# Mutating a minibinder against a DUF5678 domain-containing protein

The target is a DUF5678 domain-containing protein from the TACK group.

Target sequence: MNQSNQGKKRLVAIKNFDIETYRLVKTYASLEGRTVASIFEEAVSSWLESRGNYEEIRLWTGLEQAYKENFEVFRENRSIFKNHGEGYVLICDQRIIGIFSDYDEVLRNFRENCRRNALVIKLPYEKEELELGLPW

Starting binder sequence: STEDELKQVRAKQLELEAMSEEIIRLAAKKGDKKALEEAKEKAAELVAEVRATLQRLPEIGKRTPDKAAVMLFSPMAYRNMMQALRAVADAN

Backbone model:
């Protein structure tokens, strides 16, 4: 499970792709001494970057991923927090950093312990599991 | 200043949290059609505010040496929105 995410490359299969276009891509790959995959990655990246909402989509998908990863840690450990009373749980890098009394403590501990986006959950936690995608 | 930018981000996060809590309270009033409609209107406002906030946070991070606000509060804003939307959906 964790090992399946070590590489950033995956097999991608595309049905019904135009044969003449593919042949030209293969020809250019040979001429330029590069892989077919690298040409597709370049072309798709260019297309993505030209979208008017590219940066917004990147932000939302990245936040959704970070939220899901850290919320899963919270969900797996809810029994620890069940009777804690009021506080804020700080979770980052798939690790519970601690429970703090206010946002200033959370921010200080985030700066000291987190390298990436974090999740903060207010206690006591009301049950909610949400699987909505992007809301816009 | 950097301190002023961080204060603004914290104030906005508290505002978004309060908005989400109010929406959840309104949606929890069983059988109250007026409260549910108010919750739906406020949920639309919350979505717009979260979107605007998430668009601003990266720019604030670029202007400050401390990117903590983007990395900490962006997921919190997203979570607040999703909790409120879920409460409205459950009440509907």
């Amino acid at each position: 499970m964790n090992q399946s995410n070590q590489g950033k490359k995956r097999l991608v299969a595309i049905k019904n792709f135009d044969i003449e276009t593919y042949r030209l891509v293969k020809t250019y790959a040979s001429l330029e001494g590069r892989t077919v995959a690298s040409i597709f990655e370049e072309a798709v990246s260019s297309w993505l970057e030209s979208r008017g909402n590219y940066e917004e989509i990147r932000l939302w998908t990245g936040l959704e991923q970070a939220y899901k990863e850290n919320f899963e840690v919270f969900r797996e450990n809810r029994s620890i927090f069940k009777n804690h009373g009021e506080g804020y749980v700080l979770i980052c890098d798939q690790r519970i950093i601690g429970i703090f009394s206010d946002y200033d403590e959370v921010l200080r501990n985030f700066r000291e312990n987190c390298r990436r986006n974090a999740l903060v959950i207010k206690l006591p936690y009301e049950k909610e599991e949400l699987e909505l995608g992007l809301p816009w | 200043s950097t301190e002023d930018e961080l204060k603004q981000v914290r104030a906005k996060q508290l505002e978004l949290e309060a908005m989400s809590e109010e929406i959840i309270r309104l949606a929890a009033k069983k059988g109250d059609k007026k409260a549910l409609e108010e919750a739906k209107e406020k949920a639309a406002e919350l979505v717009a505010e979260v979107r605007a906030t998430l668009q601003r946070l990266p720019e604030i991070g670029k202007r400050t040496p401390d990117k903590a606000a983007v990395m900490l509060f962006s997921p919190m804003a997203y979570r607040n929105m999703m909790q409120a939307l879920r409460a409205v959906a459950d009440a509907n």

All structures and binding effects here are computed predictions, not measurements.

## Design 1: R10K + R51H + L72W + M81I

R10K + R51H + L72W + M81I is predicted to diminish binding sharply. In the starting binder, Arg10 and Arg51 form salt bridges with target Asp104 and Glu56, while Leu72 rests against target Val106, Leu107 and Phe110. Tryptophan may overcrowd that patch, but the mutant cannot be placed reliably, so the cause is uncertain. The start remains the baseline.

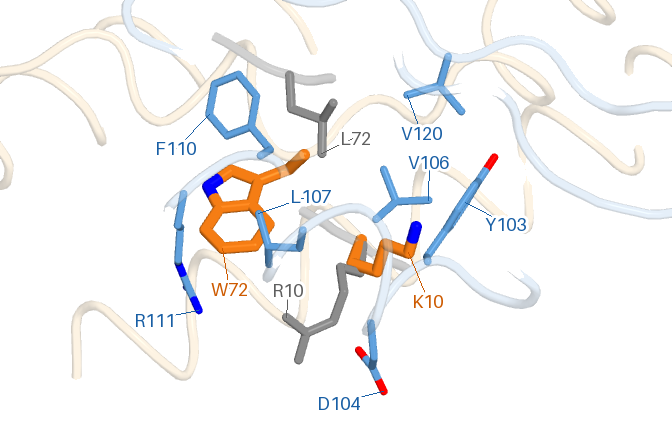
L72W and R10K overlaid on the starting pose near target Asp104, Leu107 and Phe110, with old side chains gray, new ones orange and target residues blue. These views use one predicted model apiece and draw its polar contacts as dashes; the description keeps to bonds found in a majority of the models.

## Design 2: P75S

P75S alone is predicted to boost binding greatly. Binder Pro75, in helix 3, lies against target Leu63 and Asn117; serine instead hydrogen-bonds to Asn117 and the backbone of Ala118. The gain plausibly comes from fitting a small hydroxyl beside these polar groups and removing a proline that can strain a helix. Elsewhere, binder Phe73 meets target Tyr103, though binder Arg10 loses its salt bridge. This design becomes the baseline.

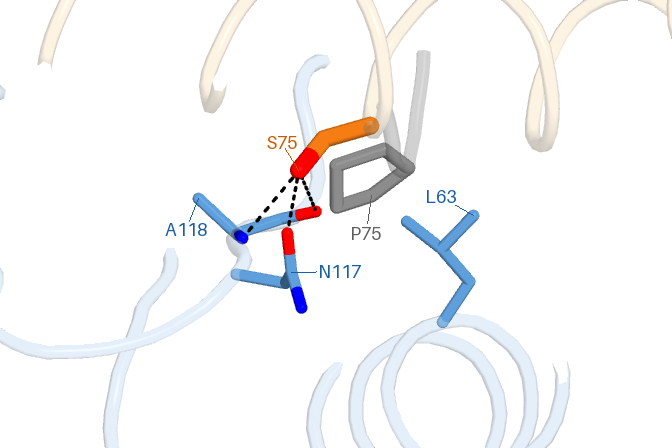
P75S beside target Leu63, Asn117 and Ala118.

## Design 3: F73L + S75Y + R86D + A89E

With F73L + S75Y + R86D + A89E, predicted binding diminishes steeply, and the baseline stays. No dependable complex emerges. A tyrosine ring may not fit where binder Ser75 approaches the target backbone, although the accompanying helix 3 mutations could contribute.

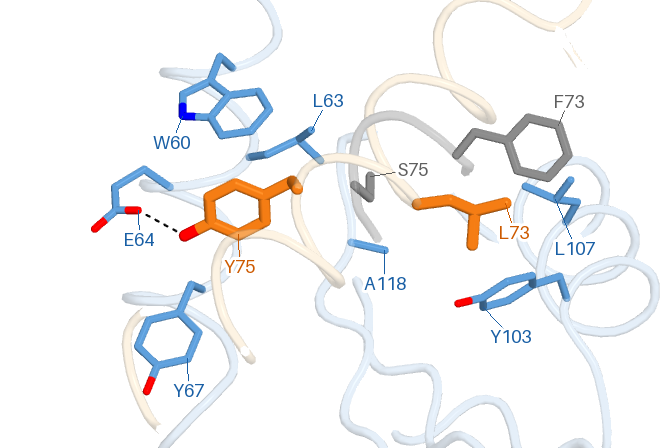
S75Y and F73L with target Leu63, Tyr67, Tyr103 and Ala118.

## Design 4: L72T + M76W + A87Y + D90Y

L72T + M76W + A87Y + D90Y is also predicted to diminish binding greatly and is dropped. Baseline Leu72 and Met76 both touch target Tyr103, with Met76 also reaching target Val120. Threonine is shorter and more polar than leucine, and tryptophan is bulkier than methionine. Either could spoil this packing, but the modelled pose is too uncertain to tell.

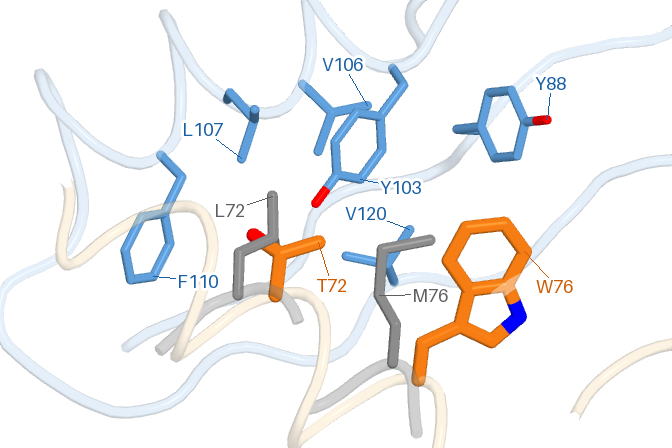
L72T and M76W near target Tyr103, Phe110 and Val120.

## Design 5: D90W

D90W leaves predicted binding essentially unchanged. Binder Asp90, near the end of helix 3, has no stable partner in the baseline, whereas tryptophan reaches target Leu132. An extra hydrophobic contact need not improve an interface, and this one is not kept.

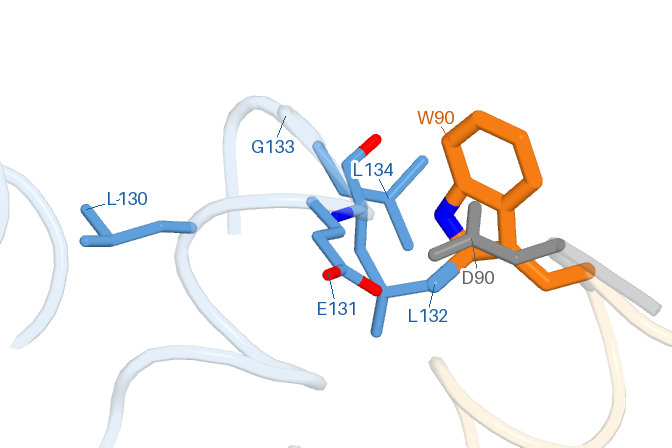
D90W alongside target Leu130, Leu132 and Leu134.

## Design 6: E17D + L72V + F73Y + L85R

The combination E17D + L72V + F73Y + L85R is predicted to diminish binding, so the baseline holds. Shortening binder Glu17 in helix 1 trades its salt bridge with target Lys122 for hydrogen bonds to target Tyr88 and Tyr103. Binder Val72 keeps most of leucine's partners but no longer reaches Tyr103. Lost reach at either position could explain the decline. Binder Tyr73 packs as phenylalanine does, and Arg85 finds no lasting partner.

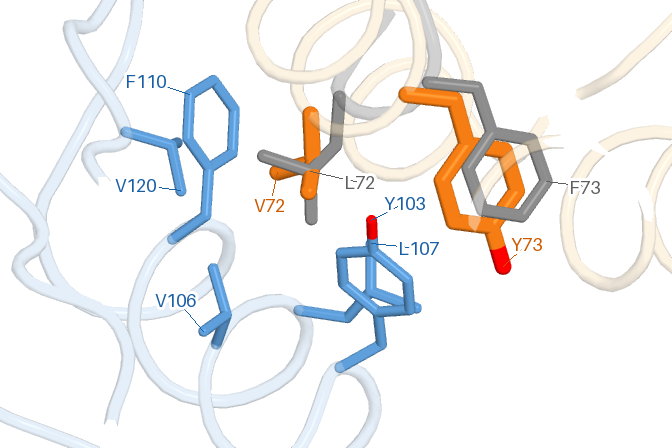
L72V and F73Y with target Tyr103, Val106, Leu107 and Phe110.

## Design 7: I24D + Q55K + K62Y + R86L

Predicted binding diminishes with I24D + Q55K + K62Y + R86L, and none is retained. Binder Lys55 loses glutamine's hydrogen bond to target Glu56, and binder Leu86 loses arginine's to target Tyr67. Binder Leu54 also parts from target Leu59 and Leu63. A new salt bridge from binder Asp24 to target Lys127 apparently cannot compensate.

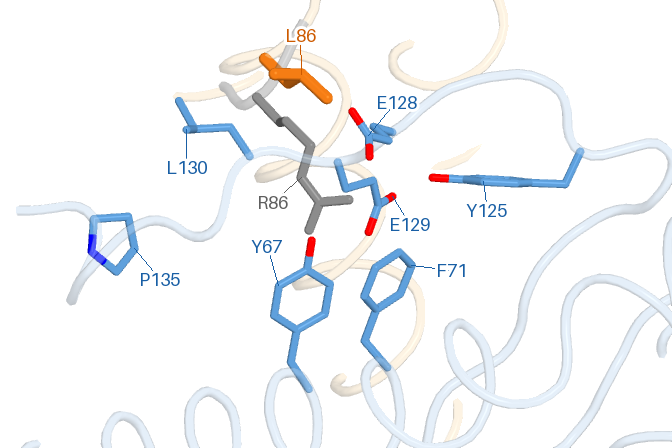
R86L near target Tyr67, Glu129 and Leu130.

## Design 8: L54F + K62Y + S75F + A89L

L54F + K62Y + S75F + A89L is predicted to diminish binding severely, leaving the baseline in place. Phenylalanine removes the hydroxyl of binder Ser75 and adds bulk at binder position 54, where leucine nestles against target Leu59, Trp60 and Leu63. Crowding is a reasonable guess, with no trustworthy pose to confirm it.

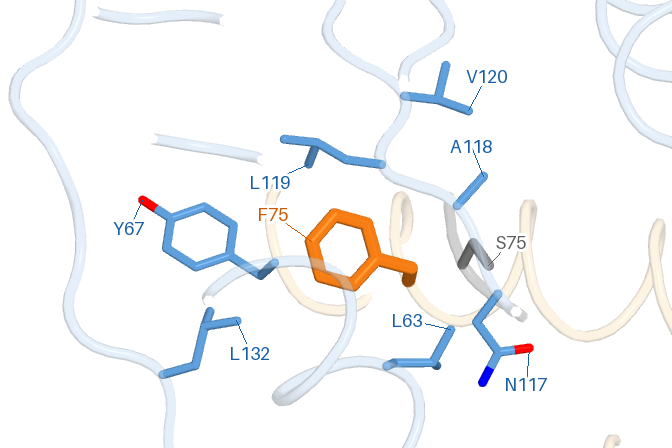
S75F among target Leu63, Asn117, Ala118 and Val120.

## Design 9: Q8E + L16I + A28G + R86D

Q8E + L16I + A28G + R86D has little effect on predicted binding and is set aside. The helix 1 mutations make no sustained target contact. Binder Asp86 gives up arginine's hydrogen bond to target Tyr67 and only grazes that residue, while binder Arg79 picks up a bond to it. Arginine therefore seems dispensable at position 86.

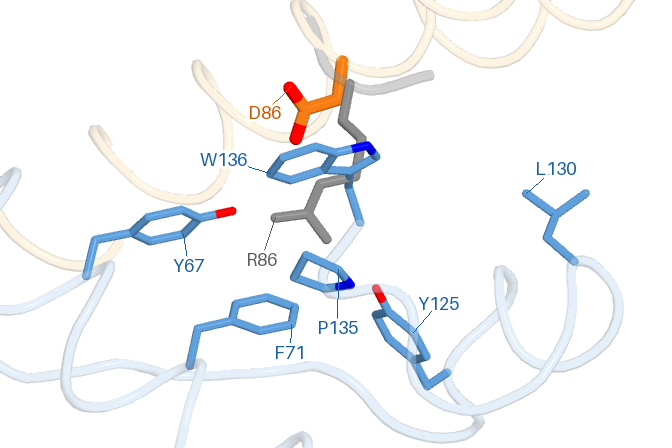
R86D with target Tyr67, Leu130 and Trp136.

## Design 10: R86Y

Predicted binding holds level with R86Y, so the baseline is unchanged. The binder's new tyrosine leans on target Lys127 and Trp136 but lacks arginine's hydrogen bond to target Tyr67. This position appears to tolerate quite different chemistries.

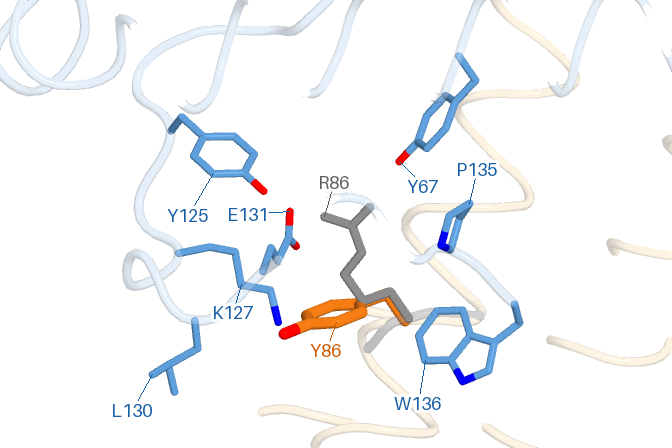
R86Y beside target Tyr67, Lys127 and Trp136.

## Design 11: D90V

D90V is predicted neither to boost nor to diminish binding appreciably, and is not adopted. Like tryptophan, valine gives binder position 90 a contact with target Leu132 that aspartate lacks. Hydrophobic side chains of either size seem to offer little here.

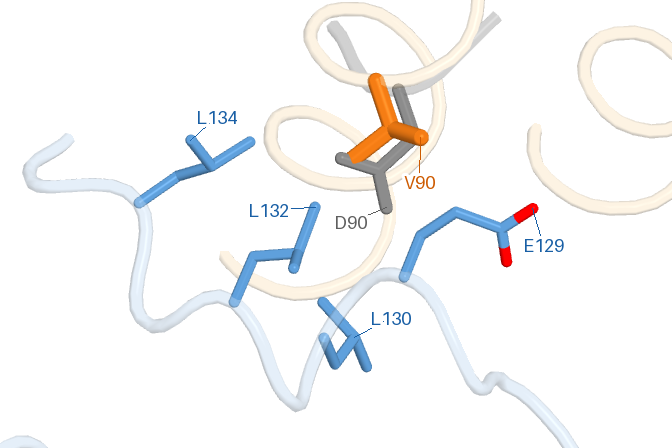
D90V near target Leu130, Leu132 and Leu134.

## Design 12: L54F + A68V + S75N + A87R

L54F + A68V + S75N + A87R is predicted to diminish binding greatly and is discarded. Binder Phe54 keeps leucine's partners and adds target Trp136, and binder Arg87 pairs with target Glu126. However, the binder shifts: its Asn75 bonds to the backbone of target Val120 instead of Ala118, and its Val68 lacks alanine's contact with target Arg111. The new contacts may come at the expense of a better overall fit.

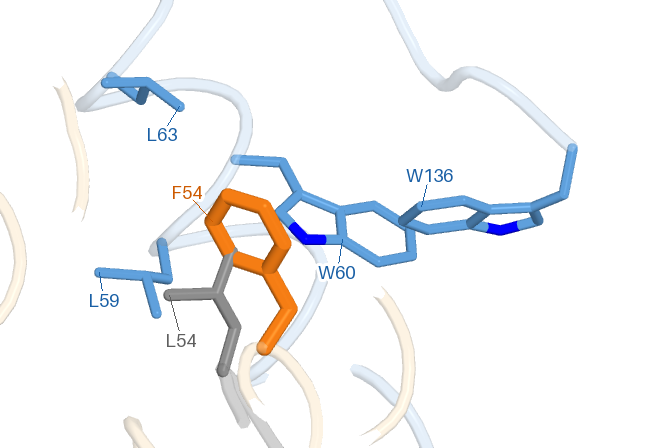
L54F against target Leu59, Trp60, Leu63 and Trp136.

## Design 13: A68D + M71E + S75H + A89D

For A68D + M71E + S75H + A89D, predicted binding diminishes sharply, and the baseline stands. Binder Asp68 puts a charge against target Phe110, probably a poor match, while binder Glu71 abandons methionine's packing on that ring. The binder changes position, and its His75 meets target Trp60, Leu63 and Glu64 in place of serine's partners.

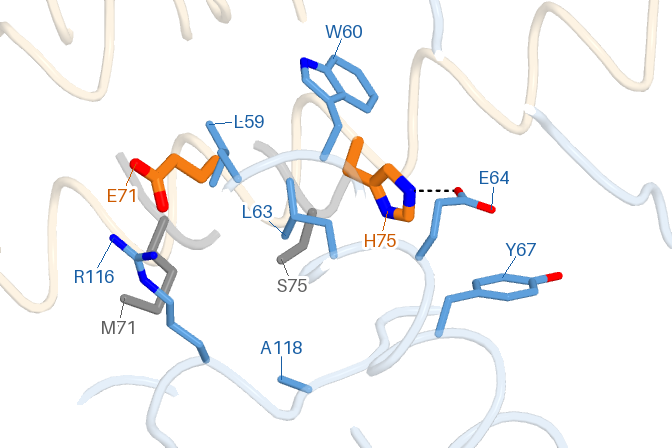
S75H and M71E with target Leu59, Trp60, Glu64 and Ala118.

## Design 14: P58L + F73L + Q83L + R86D

P58L + F73L + Q83L + R86D is predicted to boost binding and becomes the baseline. In binder helix 2, Pro58 touches only target Leu59, whereas leucine also reaches Glu55 and Glu56 and may steady the helix. Binder Leu73 maintains contact with target Tyr103, Leu83 brushes nearby target aromatics, and Asp86 hydrogen-bonds to target Tyr67. No mutation can be credited individually. Binder Ser75 loses its bond to target Asn117, suggesting that bond is not essential.

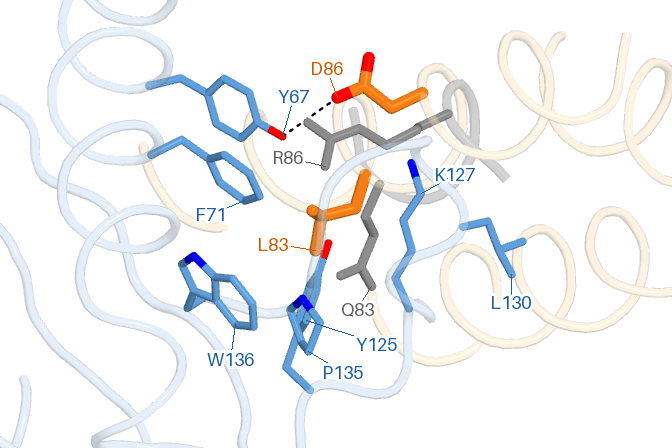
R86D and Q83L near target Tyr67, Phe71 and Tyr125.

## Design 15: S20A + E49I + R79N + A89E

Against the new baseline, S20A + E49I + R79N + A89E makes little difference to predicted binding and is not carried forward. Like arginine, binder Asn79 touches target Leu119 and hydrogen-bonds to the backbone of Val120, which may explain the tolerance. The other mutated positions have no persistent target contacts.

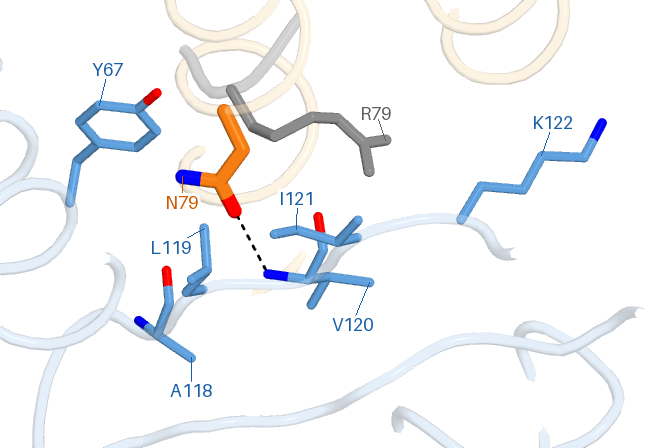
R79N beside target Leu119 and Val120.

## Design 16: L16I + S20A + A28G + R79N

Predicted binding stays about the same with L16I + S20A + A28G + R79N, and the baseline is retained. Binder Asn79 again preserves arginine's contacts, and the mutated helix 1 residues do not engage the target. Binder Glu17 gains a hydrogen bond to target Tyr88 without evident benefit.

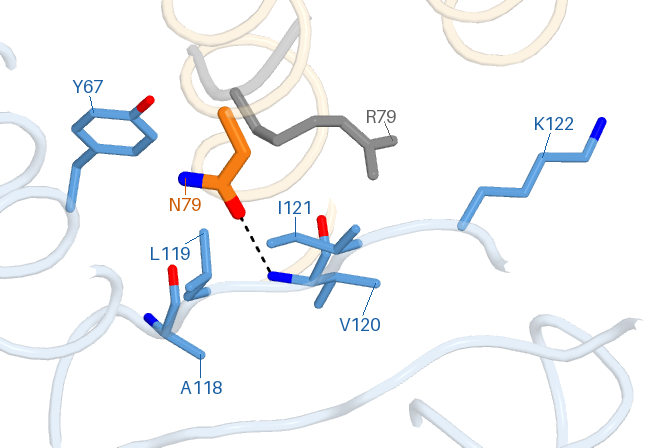
R79N with target Leu119, Val120 and Lys122.

## What this target wants from a binder

The best overall is design 14, which carries P58L + F73L + S75S's parent substitution P75S + Q83L + R86D and is predicted to bind far better than the start, with a confidently modelled interface.

Final binder sequence: STEDELKQVRAKQLELEAMSEEIIRLAAKKGDKKALEEAKEKAAELVAEVRATLQRLLEIGKRTPDKAAVMLLSSMAYRNMMLALDAVADAN

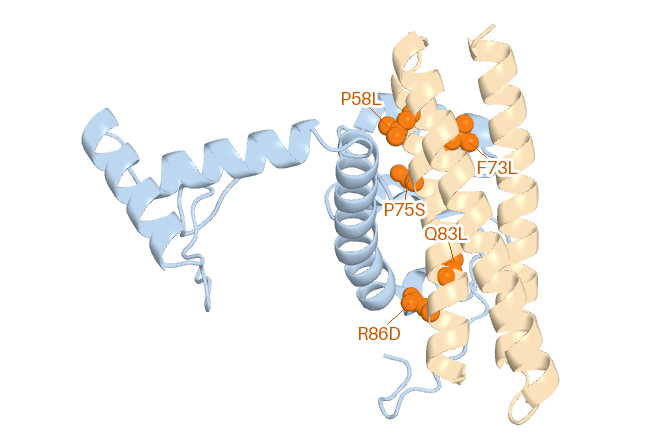
The final complex, with the target pale blue, the binder pale orange and side chains that differ from the start as orange spheres.

The predictions most clearly favor a small hydrogen-bonding serine at binder position 75, beside the backbone of target Ala118. Proline fares far worse, as does every design with a larger replacement, although those all carry other mutations.

Around it, they favor nonpolar packing: binder Ala68, Met71, Leu72, Leu73 and Met76 across the target's Tyr103 to Phe110 surface, and binder Leu54, Leu58, Tyr78, Met81 and Met82 along the target helix bearing Leu59, Trp60, Leu63 and Tyr67. Complementary charges complete the model, with binder Glu17 and Glu21 facing target Lys122, and binder Arg10, Arg51 and Asp66 pairing with target Asp104, Glu56 and Arg111, respectively.

Binder position 79 accepts arginine or asparagine, and positions 86 and 90 are forgiving. The combined mutations argue, more tentatively, against enlarging binder Ser75, resizing its Leu72 or placing acidic side chains against target Phe110.